Editing an antibody Fv against a DUF2116 family Zn-ribbon protein

The target was the DUF2116 family Zn-ribbon domain-containing protein from Allomuricauda alvinocaridis: MERHCLYCNEPIQGRSDKKFCDDQCRSSYNYNKNAGHSPLVRKIIGILKKNRKIIKELNHGTSGTTKVSREELLAKGFDFDYYTSIYQTRAGDAYFFCFEMGYLKLDNDKILLVVKDNHPLKERDG

The starting Fv, numbered sequentially along each chain, was: VH: QVQLQESGPGLVAPSQSLSITCTVSGFSLEDSEVNWVRQPPGKGLEWLGMIDLRGNKLYNSALKSRLSISKDNSKSQVFLKMNSLHTDDTARYYCARGFLPKIQYWGQGTTLTVSS VL: DIVLTQSPASLSASVGETVTITCRASGNVYGLLAWYQQKQGKSPQLLVYSASNLADGVPSRFSGSGSGTQYSLKINSLQPEDFGSYYCQHNYGKSLTFGGGTKLEIK

Modelled complex:
């Protein structure tokens, strides 16, 4: 059974896990796969993913919450300027989310880390 | 592991005051809100009010003049007080944990009967 | 305050049927709408939150949908344990209110 390069569609020979003719085809395939996203869009997505990862790693509480300091988040490279959604409570507090991972600012530079379900859609603010 | 349990007087005369205690375990009152809900016999659910992690309170506007909610974080207890009881206040009273935006964990409820 | 109107108030259905319960809000609740099941003598149990998200442990035959002022709970392939009362609930703004309830009875 003949195998074909994922980029140029020419027959390939060699190991059964080989997917490209050469490094040039692999590089071109990966470049085209990422085409259509501006450098700004890719940067913002990267920031949001990093923020999400930081919250996830620090939020090890058994009830789904953990208190940390603002300094702890900043030391990990957290960026407070970027989020995907806000949940505003009835009492006027605002939880900021990077996808399902979020936080609430508390008194004395403490931050409450939280998690909600892994929804791709933003909720609308009231 | 999250649990809430209501305890109250059971039977109270009209015009007196109600005090119900909600004891919680498996979570901190410093990271969640607690809601109070009642259900008269054979009727629907009625929200009474809530206290949040900071101690802010919201009340059902129709009952606000008679209600007071407070908590003691160190004892893991939330308190509902209602003054000037009527026979219409006869109901099962629940406390429930609110957390983003779920109100998922409910106590079993405690029945209050207001009768002379 | 926003008023939630549930319909129907009562409903009879057979095991295996699909039923839909509706909840209409008097103003936009922005998807901050939950559904609860309550069996006789028991505490309410959360089924759906934020309009369409199933709570942990809820069977996939339950689904919620809607936006703005109109929301629905759908139960596919009814099971004997699904009979009881159902309530919608919103928590938008400074209030939290429940719908009047829908009693689901076995036919």
């Amino acid at each position: 059974m003949e195998r074909h390069c994922l980029y140029c569609n020419e027959p390939i020979q060699g190991r059964s896990d080989k997917k490209f003719c050469d490094d040039q085809c692999r590089s071109s395939y990966n470049y085209n796969k990422n085409a259509g996203h501006s450098p700004l869009v890719r940067k913002i997505i990267g920031i949001l993913k990093k923020n999400r990862k930081i919250i996830k790693e620090l939020n090890h509480g058994t009830s789904g919450t953990t208190k940390v300091s603002r300094e702890e988040l900043l030391a990990k490279g957290f960026d407070f300027d970027y989020y995907t959604s806000i949940y505003q409570t009835r009492a006027g507090d605002a939880y900021f989310f990077c996808f399902e991972m979020g936080y609430l600012k508390l008194d004395n530079d403490k931050i409450l880390l939280v998690v909600k379900d892994n929804h791709p859609l933003k909720e609308r603010d009231g | 592991q999250v649990q809430l349990q209501e305890s109250g007087p059971g039977l109270v005369a009209p015009s007196q005051s109600l005090s119900i205690t909600c004891t919680v375990s498996g979570f901190s009152l410093e990271d969640s809100e607690v809601n109070w809900v009642r259900q008269p016999p054979g009727k629907g659910l009625e929200w009474l009010g809530m206290i949040d992690l900071r101690g802010n309170k919201l009340y059902n506007s129709a009952l606000k003049s008679r209600l007071s909610i407070s908590k003691d974080n160190s004892k893991s207890q939330v308190f509902l007080k209602m003054n000037s009881l009527h026979t219409d206040d006869t109901a099962r009273y629940y406390c429930a944990r609110g957390f983003l935006p779920k109100i998922q964990y409910w106590g079993q409820g405690t029945t209050l009967t207001v009768s002379s | 305050d926003i008023v939630l109107t549930q319909s129907p108030a009562s409903l009879s259905a057979s095991v295996g049927e699909t039923v839909t319960i509706t909840c209409r809000a008097s103003g936009n609740v922005y998807g901050l709408l939950a559904w609860y099941q309550q069996k006789q003598g028991k505490s309410p149990q959360l089924l759906v939150y934020s309009a369409s998200n199933l709570a942990d442990g809820v069977p996939s035959r339950f689904s919620g949908s809607g936006s703005g002022t109109q929301y629905s709970l759908k139960i596919n392939s009814l099971q004997p344990e699904d009979f009881g009362s159902y309530y919608c609930q919103h928590n938008y703004g400074k209030s939290l209110t429940f719908g009047g309830g829908t009693k689901l009875e076995i036919k």

All structures and binding effects here were predicted rather than measured, and may be mistaken.

Carrying heavy L100I, the binder was predicted to be weaker than the starting baseline. In CDR-H3, Leu100 had nestled against target Tyr87, Tyr95, Phe97 and Val114. The variant could not be placed reliably, but isoleucine branches closer to the backbone and may have fitted this hydrophobic patch less well.

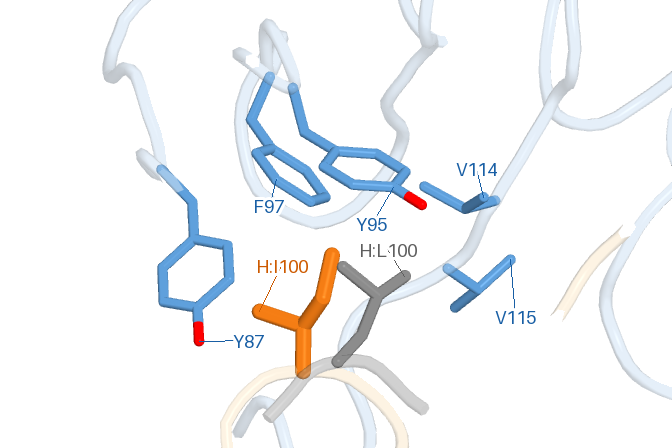
Heavy L100I near target Tyr87, Tyr95, Phe97 and Val114, with the old side chain gray, the new one orange and target residues blue. Throughout, dashed lines are the polar contacts of just the one model drawn; a bond that most other predictions lack is treated as absent in the text.

The heavy E33W + light L96W variant was set against the baseline, and its computed binding was inferior. Heavy Glu33 had formed a salt bridge with target Arg90, and light Leu96 had packed against the same arginine. The new pose was uncertain, though removing a charge and adding two large rings may have disrupted that site.

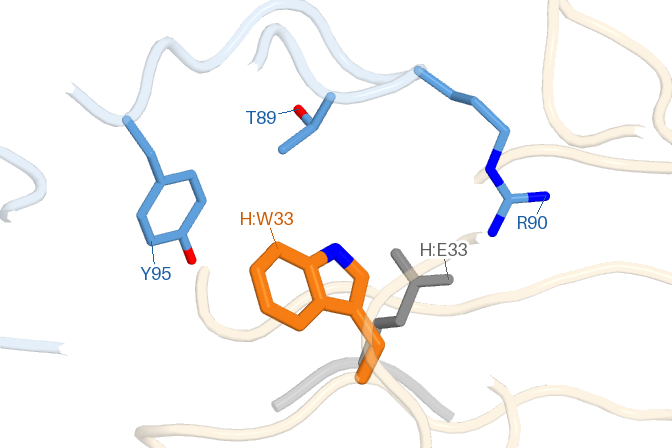
Heavy E33W, laid onto the earlier pose, near target Thr89, Arg90 and Tyr95.

With light L54F + G93T, the binder was expected to attach more firmly. Position 54 in CDR-L2 gained a backbone hydrogen bond to target Asn118. In CDR-L3, Thr93 and its neighbor Lys94 gained backbone bonds to target Arg90, while heavy Glu33 and Asn35 lost their bonds to it. Since the new bonds used the backbone, the benefit may have come from loop positioning. This variant became the baseline.

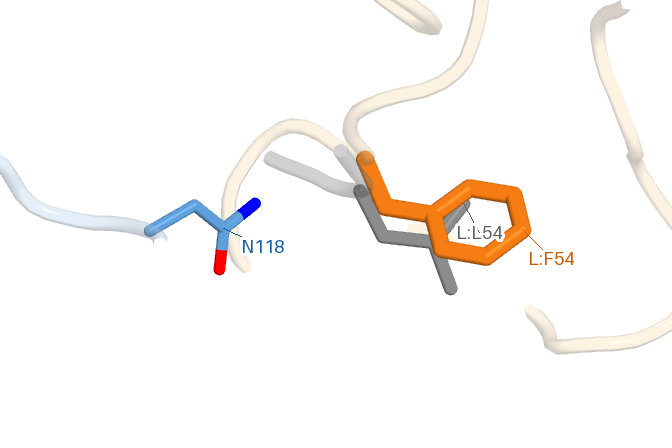
Light L54F beside target Asn118.

Following heavy D31Y + light V29I + N91F, the complex showed severely impaired binding in the model. Heavy Asp31 had hydrogen-bonded to target Thr65 and packed against it and Leu112. Light Val29 had no stable contact, and light Asn91 only grazed target Tyr87 and Arg90. No dependable pose emerged to show which edit was responsible.

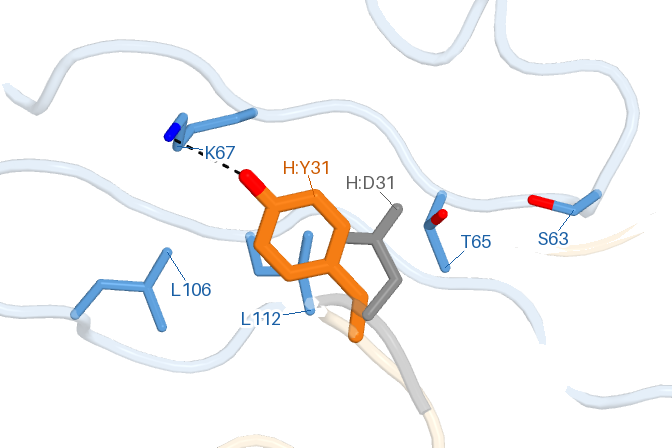
Heavy D31Y near target Thr65, Lys67 and Leu112.

The heavy R97D + light F54I + Y92I variant engaged the target far less strongly than the baseline in the prediction. Heavy Arg97 and light Tyr92 had only brushed target Ser63 and Arg90, respectively, while light Phe54 had bonded to target Asn118 through its backbone. The pose was unresolved, but the charge reversal at the base of CDR-H3 could have disturbed the loop itself.

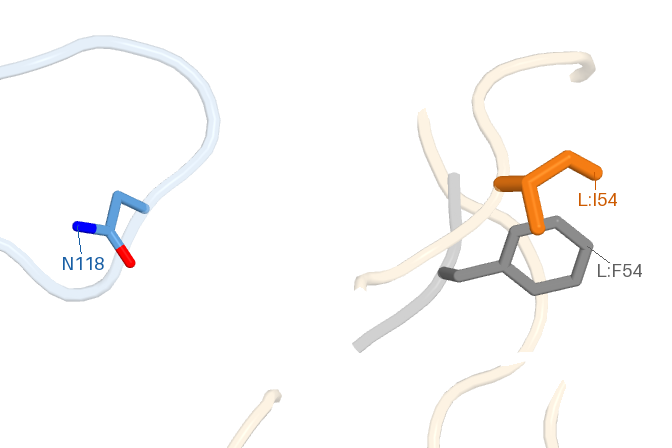
Light F54I beside target Asn118.

Carrying heavy N56R, the binder was predicted to be stronger. In CDR-H2, Asn56 had scarcely reached target Ala91 and Asp93. The longer, positive arginine packed against Ala91, hydrogen-bonded to its backbone and formed a salt bridge with Asp93, plausibly explaining the gain. Heavy Leu58 also reached Ala91, and heavy Glu33 regained its bridge to target Arg90. The edit joined the baseline.

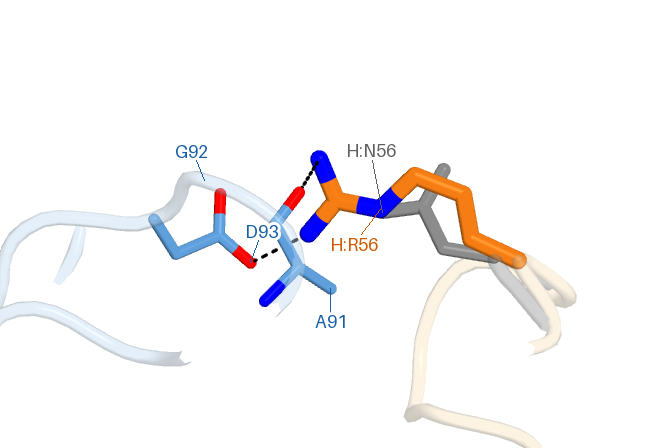
Heavy N56R beside target Ala91, Gly92 and Asp93.

When heavy F99I was compared with that baseline, its computed binding was inferior. Phe99 in CDR-H3 had spanned target Thr65 and Val114, whereas isoleucine reached only Thr65. Heavy Arg54 also lost its salt bridge to target Asp107, and heavy Leu58 left target Ala91. New polar contacts to target Ser63, Lys67 and Asp117 apparently did not compensate.

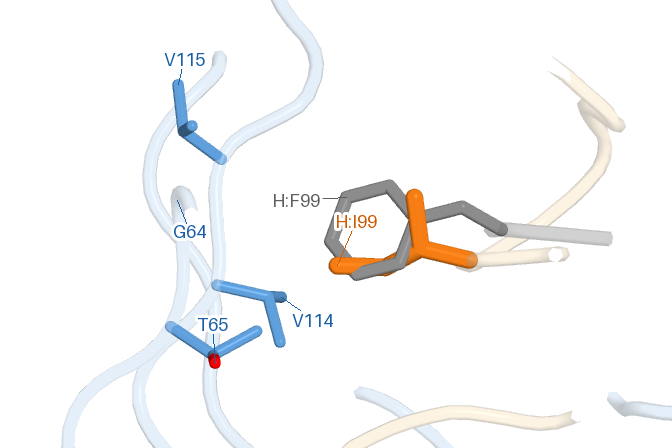
Heavy F99I near target Thr65 and Val114.

With heavy D31F + S32F, the binder was expected to hold the target more firmly. In CDR-H1, Phe31 gave up the aspartate's hydrogen bond but packed against target Thr65, Lys67 and Leu112. Phe32 covered target Ser63 and Thr65, where serine had made no lasting contact. The broader packing seemed to outweigh losing heavy Glu33's salt bridge and a light Phe54 contact with target Arg124. Both edits were carried forward.

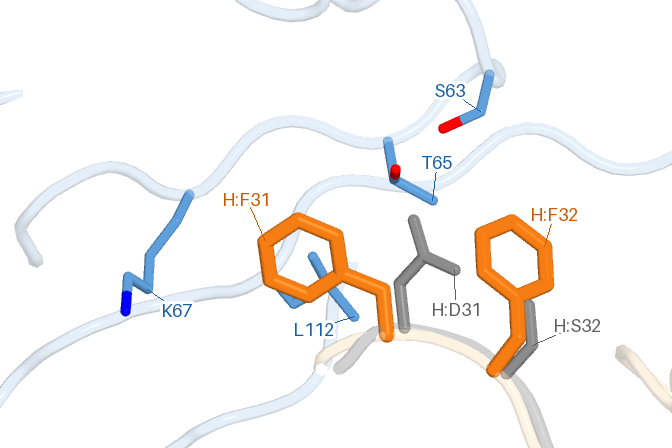
Heavy D31F + S32F near target Ser63, Thr65, Lys67 and Leu112.

Following heavy G26A + light L96I, modelled binding was essentially unchanged. Heavy Ala26 skimmed target Ser63 as glycine had, and light Ile96 kept leucine's packing against target Arg90. These conservative swaps appeared to be tolerated, and the baseline stayed as it was.

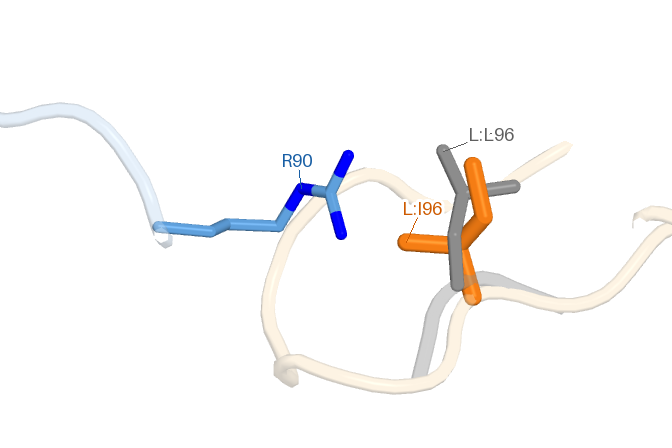
Light L96I beside target Arg90.

The heavy L58F + light Y49G + K94R variant was predicted to engage the target much less strongly. Heavy Leu58 had rested on target Arg90 and Ala91, and light Lys94 had made a backbone bond to Arg90. Light Tyr49, a framework residue, had lightly touched target Asp117 and His119. Without a trustworthy pose, crowding near Arg90 and loss of the tyrosine's support both remained possible causes.

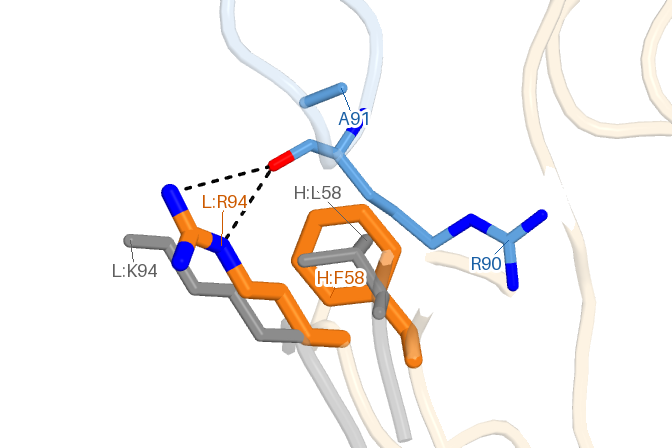
Heavy L58F + light K94R near target Arg90 and Ala91.

Carrying heavy L100G, the binder was far weaker in the prediction. Glycine made a backbone hydrogen bond to target Tyr87, but leucine's packing against target Tyr87, Tyr95, Phe97 and Val114 vanished. Heavy Glu30 also lost its salt bridge to target Lys67. A hydrogen bond was apparently a poor substitute for covering the hydrophobic patch.

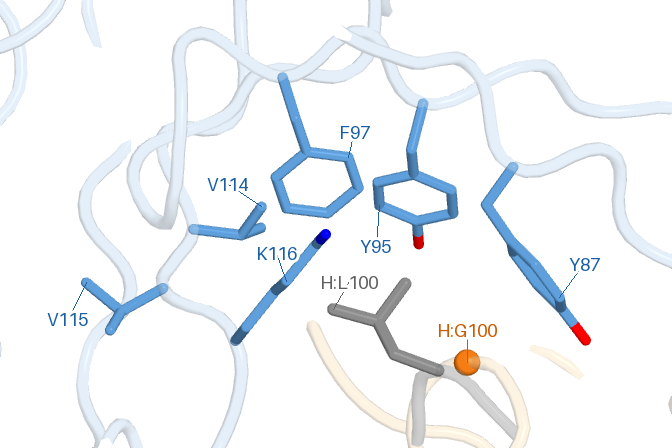
Heavy L100G near target Tyr87, Tyr95, Phe97 and Val114.

Set against the baseline, heavy M50W + L100M had inferior computed binding. Met50 in CDR-H2 had just grazed target Arg90, and tryptophan packed against target Ala91 instead. Met100 retained the target's three aromatic residues but missed Val114. This again suggested that leucine's shape mattered, although the tryptophan may have contributed.

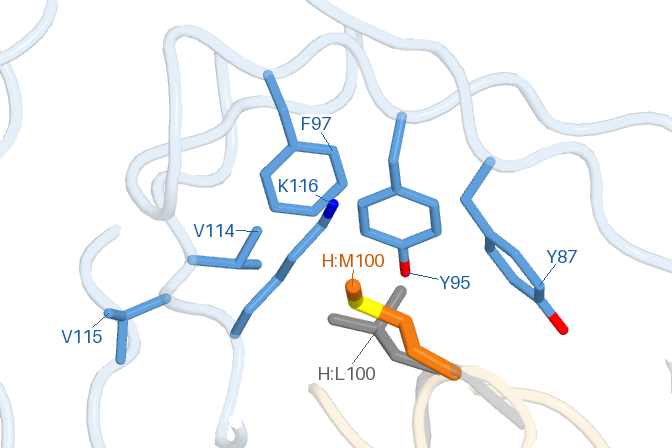
Heavy L100M near target Tyr87, Tyr95, Phe97 and Val114.

With heavy R56K + light D56Y, the binder was expected to attach less firmly. Heavy Lys56 kept both interactions with target Ala91 but lost the salt bridge to Asp93. Light Tyr56 removed a negative charge near target Asp117 and packed against His119. Those changes looked helpful, so the missing bridge was the likelier cause, with arginine's broad charged tip better able to serve two partners.

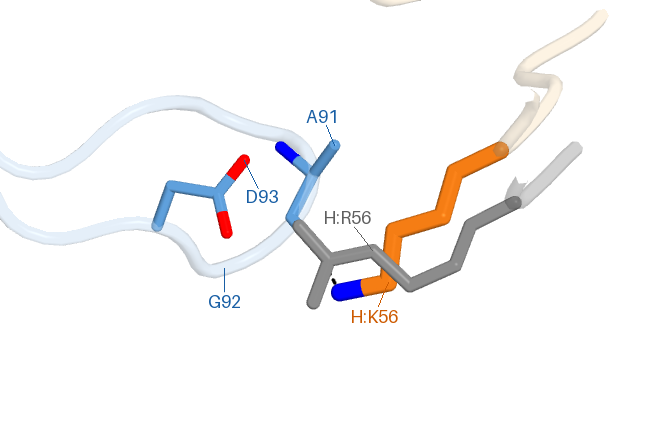
Heavy R56K beside target Ala91, Gly92 and Asp93.

Following light L32I + L96F, modelled binding was greatly impaired. Position 32 in CDR-L1 lost a marginal contact with target Tyr87, while Phe96 still packed against target Arg90. Heavy Glu33 even recovered its salt bridge, and light Phe54 its contact with target Arg124. The contacts did not explain so large a loss.

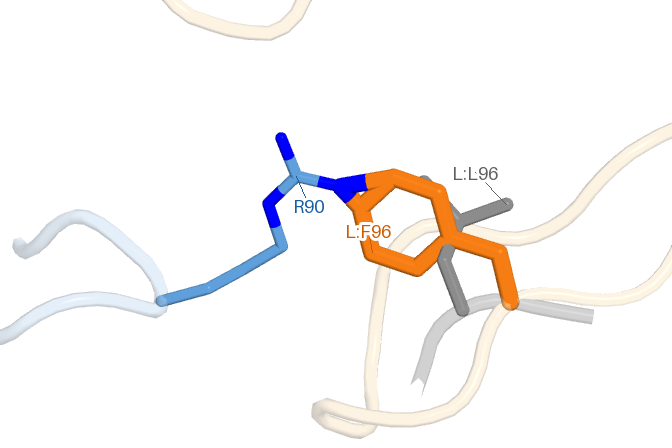
Light L96F beside target Arg90.

The heavy F31S + D52N + L53I variant engaged the target less strongly in the prediction. Ser31 hydrogen-bonded to target Thr65 but no longer packed against Lys67, and Ile53 kept leucine's contact with target Leu104. Asn52 replaced a like-charge pairing with a hydrogen bond to target Asp93 and packed against Ala91. However, heavy Arg56 lost its bridge to Asp93, heavy Arg54 stopped packing against it, and heavy Glu33 brought another negative charge close. Heavy Leu100 also left target Val114. The local gains seemed to come at the expense of established contacts.

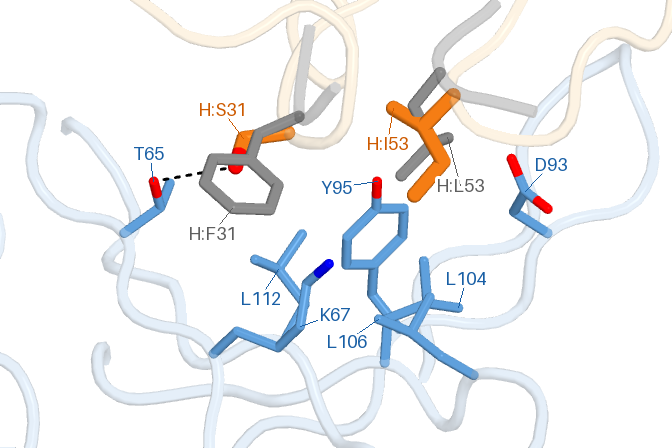
Heavy L53I + F31S near target Thr65, Lys67, Leu104 and Leu112.

Carrying light F54H + D56N, the binder was predicted to be about as strong as the baseline. Neither residue at position 54 held a steady contact in this comparison. Asn56 removed the like charge near target Asp117 but made only a glancing contact, suggesting that this repulsion had cost little. The edits were not kept.

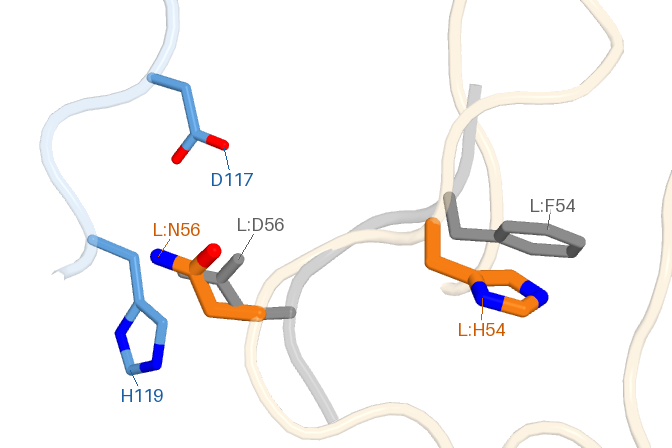
Light D56N + F54H near target Asp117 and His119.

The heavy F99H + P101S + light L32N variant was set against the baseline, and its computed binding was superior. Heavy His99 lost target Thr65 but kept Val114, the reverse of isoleucine's pattern. Heavy Ser101 retained proline's packing against target Tyr87 and added a backbone hydrogen bond to it, perhaps because serine frees the backbone from proline's ring. Light Asn32 made no stable contact. The three edits were kept together, with their individual shares unknown.

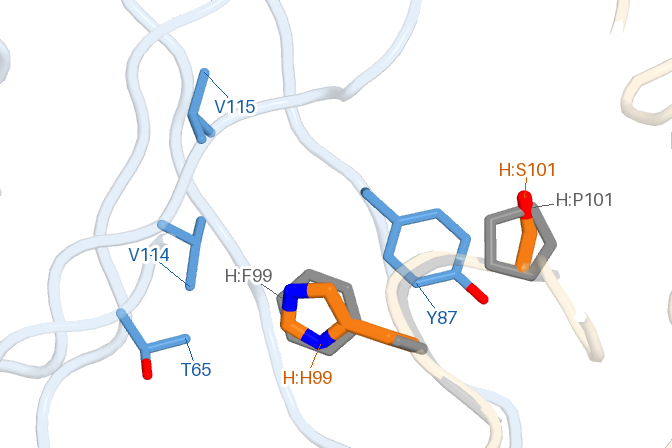
Heavy F99H + P101S near target Thr65, Tyr87 and Val114.

That variant was the best overall, with far stronger predicted binding than the start and a moderately confident modelled interface. It carried heavy D31F + S32F + N56R + F99H + P101S and light L32N + L54F + G93T.

Its sequence was: VH: QVQLQESGPGLVAPSQSLSITCTVSGFSLEFFEVNWVRQPPGKGLEWLGMIDLRGRKLYNSALKSRLSISKDNSKSQVFLKMNSLHTDDTARYYCARGHLSKIQYWGQGTTLTVSS VL: DIVLTQSPASLSASVGETVTITCRASGNVYGNLAWYQQKQGKSPQLLVYSASNFADGVPSRFSGSGSGTQYSLKINSLQPEDFGSYYCQHNYTKSLTFGGGTKLEIK

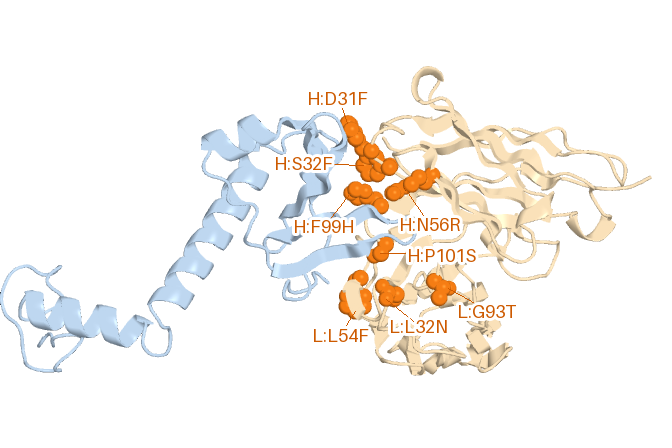
The final complex, with the target pale blue, the binder pale orange and side chains that differ from the start as orange spheres.

The predictions favored leucine at heavy 100 to cover target Tyr87, Tyr95, Phe97 and Val114, flanked by a ring at 99 that reached Val114 and a serine at 101 whose backbone bonded to Tyr87. They favored arginine at heavy 56 for target Ala91 and Asp93, alongside heavy Arg54, which was never edited and bridged target Asp93 and Asp107. Paired phenylalanines at heavy 31 and 32 suited the surface from target Ser63 to Lys67 and Leu112. Around target Arg90, the better designs had leucine at heavy 58, a medium aliphatic side chain at light 96 and a backbone bond from light Lys94.

The predictions argued against replacing heavy Leu100 or exchanging heavy Arg56 for lysine. Large rings at heavy 33, 50 and 58 or light 91 and 96, all near target Arg90, also appeared only in weaker variants, though always alongside other edits.